# Substitutions in a minibinder against a core-binding domain protein

The target is a core-binding (CB) domain-containing protein from an Acidobacteriota bacterium.

Target sequence: MARGRSRYQRGRVVATEAGGWEIHYNVYLTDPASGKPKRHHRSRVVGLAPKMRKAEAETILAAELAAVNGGPVARVADGTLSFGEWMRNFYIPMRGANWRPATRRSNDGYLKKQIYLRLEHVPLKDISKFQVQMLFNQLAAAGYSYNVVYHVRDIIKAALAEAVEQDVLERNVARKTVIPEIEEREKPVLPVEWYAKLLAGLRTSRDRAIFLIASFCALRPS

The site is largely helical. It mixes the nonpolar target residues Leu117, Val122, Phe130, Met134, Ala141 and Ala142 with the charged or polar Arg118, Asp126 and Gln138, while a loop supplies Tyr144. The binder is a 93-residue minibinder that meets this surface with helices 3 and 4.

Starting binder sequence: MSEVEELKSVVEKLKSFPSPKSAIEYIRENRDELVELFERVLEFVDRSDNEEFRKIARPEALGLIRLAREAELKELIVMARDMVAMIEAELRR

All structures and binding effects here are computed, and however plausible they look, none has been measured.

## Design 1: p.Ala85Ser

With p.Ala85Ser, the design ranks lower than the starting binder and is set aside. Binder Ala85, in helix 4, rests against target Val192 and Tyr195, whereas serine keeps no consistent contact. A hydroxyl probably suits this nonpolar spot less well, and serine is also a weaker helix former.

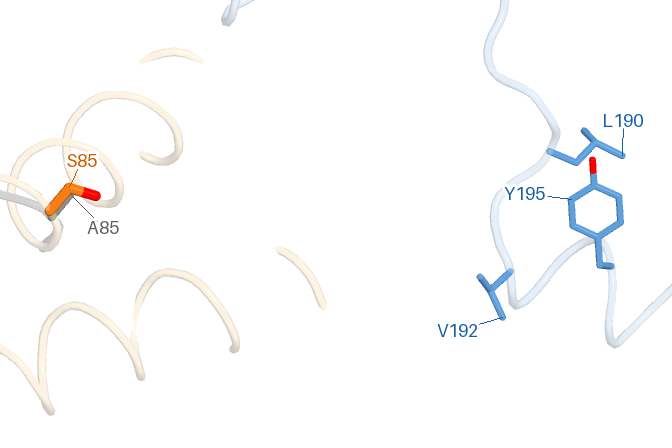
Binder p.Ala85Ser, with the old side chain in gray, the new one in orange, and target Leu190, Val192 and Tyr195 in blue. Throughout, dashed lines are the polar contacts of just the one model drawn; the text follows the consensus of the predictions, so the two can differ.

## Design 2: p.Glu75Gly

Predicted affinity falls sharply with p.Glu75Gly, which is dropped. From helix 4, binder Glu75 forms a salt bridge with target Arg118 and both touches and hydrogen-bonds to target Tyr144. The glycine variant cannot be placed reliably on the target. Losing the side chain and loosening the helix are both plausible causes.

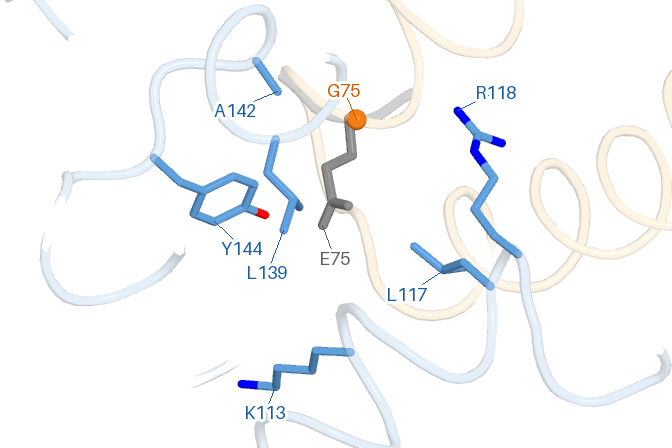
Binder p.Glu75Gly beside target Leu117, Arg118 and Tyr144.

## Design 3: p.Lys55Pro and p.Arg66Lys

Together, p.Lys55Pro and p.Arg66Lys give a poorer predicted binder, so neither helix 3 substitution is kept. Binder Pro55 retains the backbone hydrogen bond with target Gln131 but loses lysine's salt bridge to target Asp126. Binder Lys66, like the arginine, lies against target Leu117 and pairs with target Glu120. Elsewhere, the salt bridge from binder Arg81 to target Glu186 disappears. The contacts point more to position 55 than to 66, but neither substitution is tested alone.

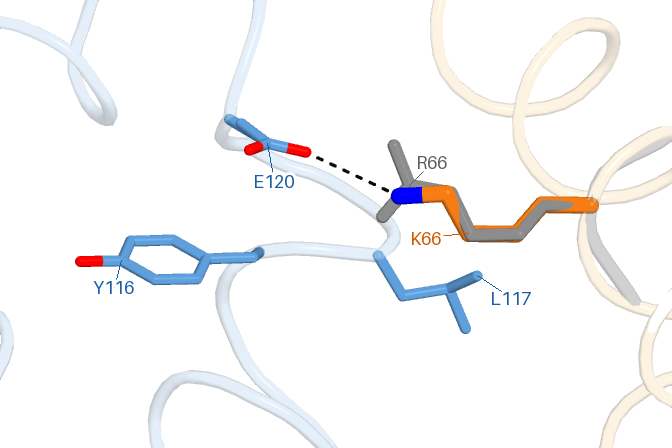
Binder p.Arg66Lys near target Tyr116, Leu117 and Glu120, with the old binder overlaid on the new pose.

## Design 4: p.Pro59Lys

The calculation strongly disfavors p.Pro59Lys, and proline stays. Binder Pro59, in helix 3, sits against Val122 in a target loop; with lysine, no dependable binding arrangement emerges. A long, charged chain seems a poor replacement for a compact ring at this nonpolar contact.

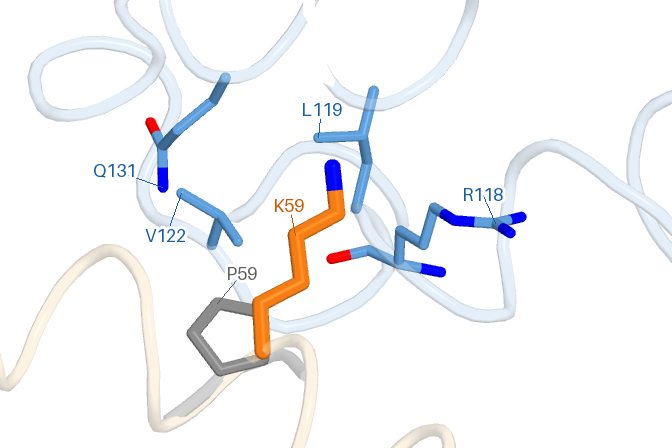
Binder p.Pro59Lys overlaid on the earlier pose, near target Arg118, Val122 and Gln131.

## Design 5: p.Gly63Ser and p.Glu75Leu

The combination of p.Gly63Ser and p.Glu75Leu ranks about level with the best design so far and is not adopted. Binder Gly63, in helix 3, only grazes target Leu117, while serine hydrogen-bonds to that residue's backbone. Binder Leu75 trades glutamate's salt bridge and hydrogen bond for nonpolar contact with target Leu139, Ala142 and Tyr144.

The binder also repositions. Target Arg118 gains a salt bridge with binder Glu60 and a backbone hydrogen bond with binder Ile56. Binder Met79 moves from target Arg118 to Gln138, binder Glu60 leaves target Met134, and binder Arg81 parts from target Glu186. Gains and losses may cancel, which suggests that the salt bridge at position 75 is replaceable in this setting.

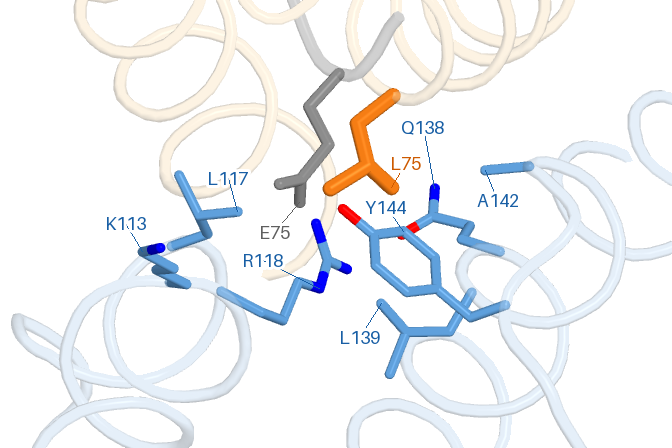
Binder p.Glu75Leu among target Arg118, Leu139, Ala142 and Tyr144.

## Design 6: p.Lys74Glu

The substitution p.Lys74Glu is predicted to be very harmful and is discarded. Binder Lys74, in helix 4, leans on target Ala142, and the glutamate variant has no trustworthy placement. That modest contact does not explain so large an effect. One possibility is that the end of the target helix, where backbone carbonyls point outward, disfavors a nearby negative charge.

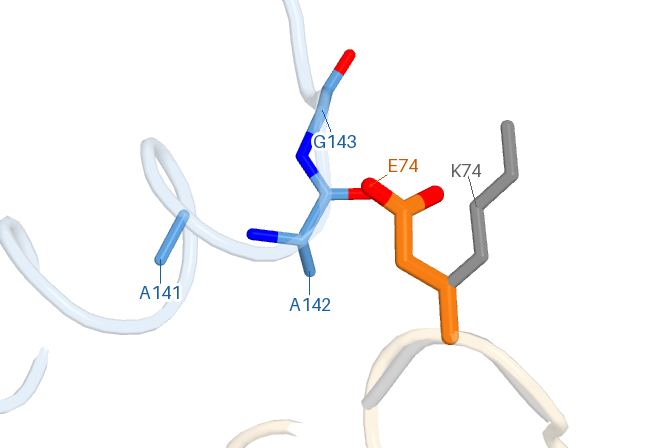
Binder p.Lys74Glu overlaid on the earlier pose, beside target Ala141, Ala142 and Gly143.

## Design 7: p.Val78Ala

The design carrying p.Val78Ala ranks far lower, so valine is retained. Binder Val78, in helix 4, nestles against target Gln138, Ala141 and Ala142. With alanine, the binder's position becomes uncertain. Since alanine suits helices well, the likelier problem is that it is too small to fill the space above the target's short side chains.

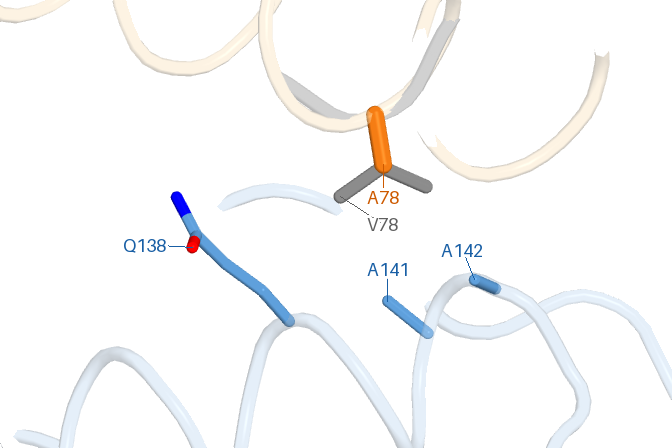
Binder p.Val78Ala overlaid on the earlier pose, facing target Gln138, Ala141 and Ala142.

## Design 8: p.Leu67Lys

Introducing p.Leu67Lys makes a much poorer predicted binder, which is not carried forward. Binder Leu67, in helix 3, makes a hydrophobic contact with target Leu117, and the lysine variant yields no reliable complex. Partly burying a charge against leucine is probably costly.

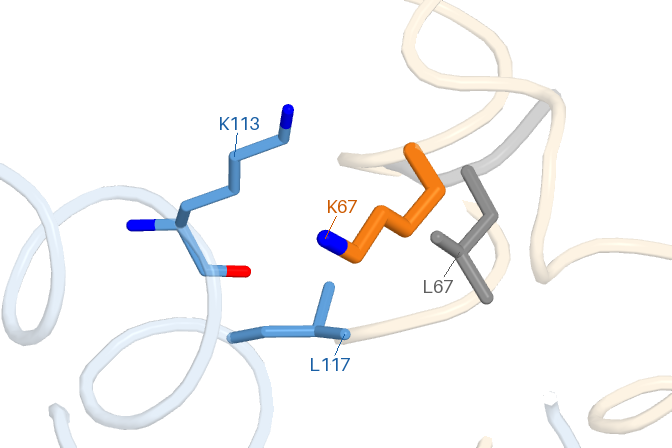
Binder p.Leu67Lys overlaid on the earlier pose, near target Lys113 and Leu117.

## Design 9: p.Met79Tyr

The substitution p.Met79Tyr is predicted to be harmless but brings no clear gain, so methionine stays. Binder Met79, in helix 4, lies across target Leu117 and Arg118. Tyrosine keeps the Leu117 contact and reaches target Gln138, touching it and forming a hydrogen bond.

Around it, target Arg118 switches its salt bridge from binder Glu75 to Glu60 and meets binder Pro59. Binder Leu62 reaches target His121, while binder Glu60 leaves target Met134. The interface appears to absorb the ring by exchanging contacts of similar worth.

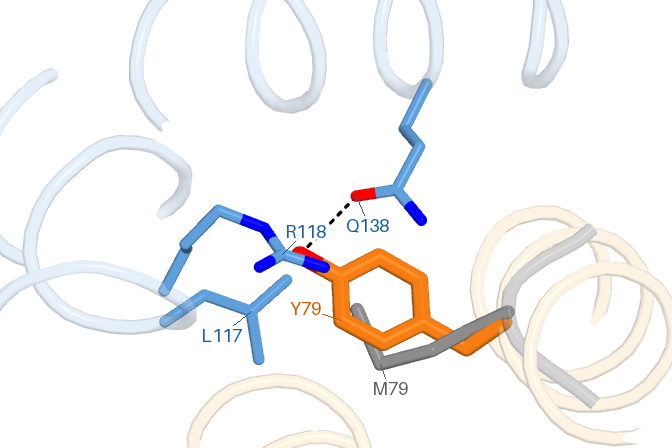
Binder p.Met79Tyr with target Leu117, Arg118 and Gln138.

## Design 10: p.Leu67Tyr

With p.Leu67Tyr, predicted affinity falls steeply, and leucine is kept. Where binder Leu67 fits against target Leu117, tyrosine leaves the binding mode unresolved. Taken with the lysine result, this suggests that the position needs both nonpolar character and roughly leucine's size.

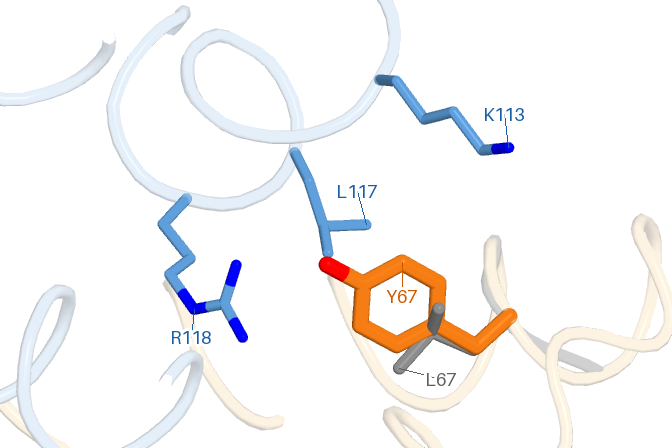
Binder p.Leu67Tyr overlaid on the earlier pose, near target Lys113, Leu117 and Arg118.

## Design 11: p.Ile56Asn

The substitution p.Ile56Asn is heavily disfavored by the calculation, leaving the starting binder as the best design so far. Binder Ile56, in helix 3, covers target Phe130 and Met134, whereas the asparagine variant finds no well-defined placement. A polar amide would give up water here, probably with little compensation from these greasy side chains.

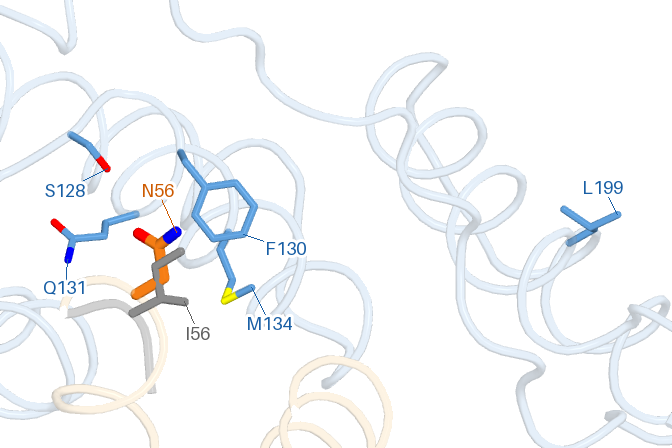
Binder p.Ile56Asn near target Phe130, Gln131 and Met134.

## Design 12: p.Glu75Asp and p.Met86Phe

Combining p.Glu75Asp and p.Met86Phe gives a better predicted binder, which becomes the best design so far. Both lie in helix 4. The shorter binder Asp75 preserves the salt bridge to target Arg118 and the contact and hydrogen bond with target Tyr144, and it adds contact with target Leu117. At binder position 86, methionine touches target Tyr195, while phenylalanine settles against target Met134.

As the binder shifts, its Lys74 meets target Tyr144, its Arg81 loses target Glu186, and its Ala89 leaves target Tyr195. A closer fit at position 75 or an aromatic ring against methionine could each help, but their contributions cannot be separated.

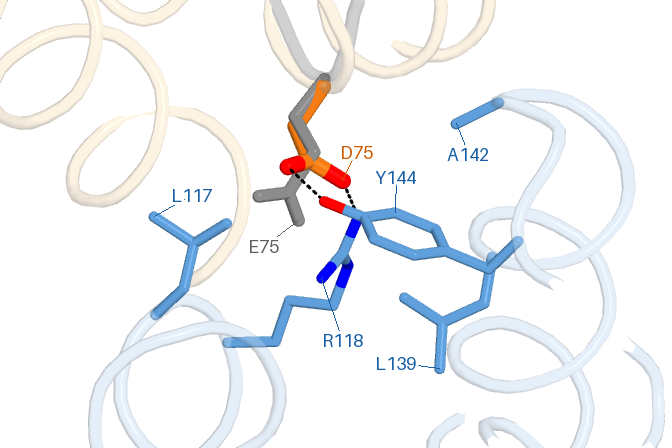
Binder p.Glu75Asp near target Leu117, Arg118 and Tyr144, with the old binder overlaid on the new pose.

## Design 13: p.Ser22Asp and p.Val41Ala

Adding p.Ser22Asp and p.Val41Ala to design 12 is predicted to be harmful, and both are dropped. These binder positions, in helix 2, have no persistent contact with the target before or after. The binder moves, but direct contacts do not explain the result; an effect on its own fold is possible.

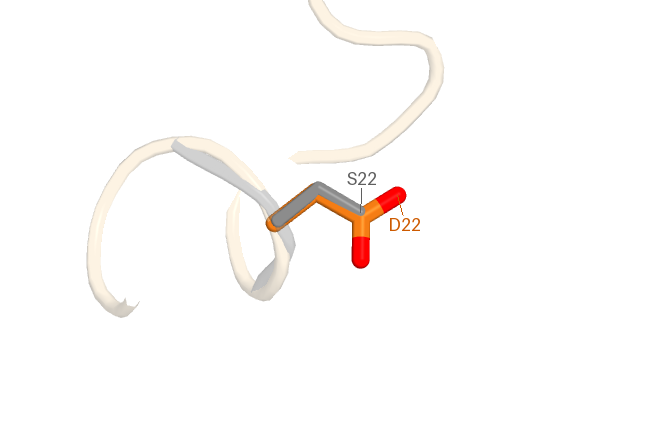
Binder p.Ser22Asp, with the old binder overlaid on the new pose and no target residue near enough to draw.

## Design 14: p.Glu60Gln

Predicted affinity rises when p.Glu60Gln is added to design 12, making this the best design so far. In helix 3, binder Glu60 and Gln60 both rest on target Met134 and hydrogen-bond to target Gln138. The pose changes, but these unchanged contacts do not account for the gain. A neutral amide may be cheaper to bury beside methionine than a carboxylate.

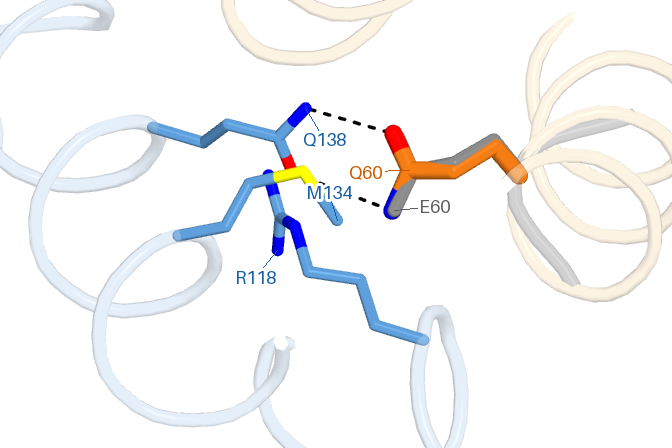
Binder p.Glu60Gln near target Arg118, Met134 and Gln138, with the old binder overlaid on the new pose.

## Design 15: p.Ala89Glu

With p.Ala89Glu, predicted affinity is about the same as for design 14, and the substitution is not kept. Although the binder shifts, neither alanine nor glutamate at this helix 4 position holds a lasting target contact, which fits the neutral result.

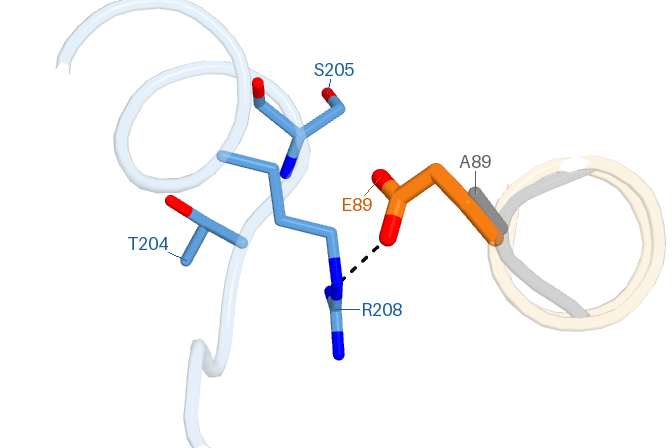
Binder p.Ala89Glu with target Thr204, Ser205 and Arg208, and the old binder overlaid on the new pose.

## The final design: p.Glu60Gln, p.Glu75Asp and p.Met86Phe

Design 14 is the best overall. It ranks far higher than the starting binder, and its interface is predicted with confidence.

Final binder sequence: MSEVEELKSVVEKLKSFPSPKSAIEYIRENRDELVELFERVLEFVDRSDNEEFRKIARPQALGLIRLAREAELKDLIVMARDMVAFIEAELRR

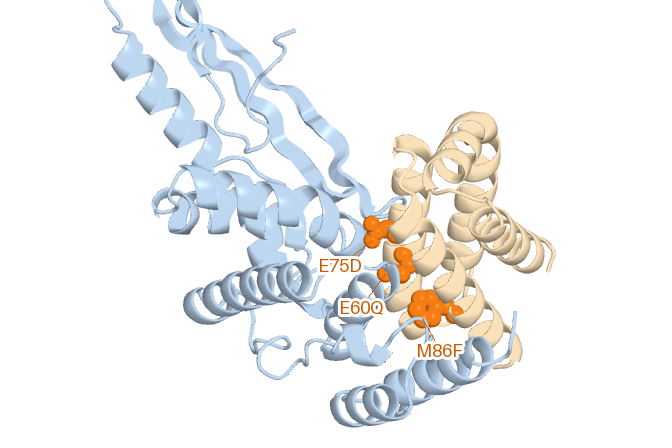
The whole final complex, with the target in pale blue, the binder in pale orange and the side chains that differ from the start as orange spheres.

## What this target wants from a binder

The predictions favor well-fitted nonpolar side chains on binder helices 3 and 4: Ile56 against target Phe130 and Met134, Pro59 against target Val122, Leu67 against target Leu117, and Val78 against target Gln138, Ala141 and Ala142. Binder position 79 accepts methionine or tyrosine.

Among polar binder residues, they favor neutral Gln60 facing target Gln138, and lysine over glutamate at 74. Lys55, paired with target Asp126, seems worth retaining, though it is not tested alone. Binder position 75 appears to need a side chain that reaches target Tyr144. Aspartate there is favored jointly with binder Phe86 against target Met134, and leucine is tolerated alongside binder Ser63.

The predictions argue most strongly against asparagine at binder position 56, lysine at 59 or 67, tyrosine at 67, glutamate at 74, glycine at 75 and alanine at 78. Less severely, they disfavor Ser85, Pro55 with Lys66, and Asp22 with Ala41, a pair that lies away from the interface.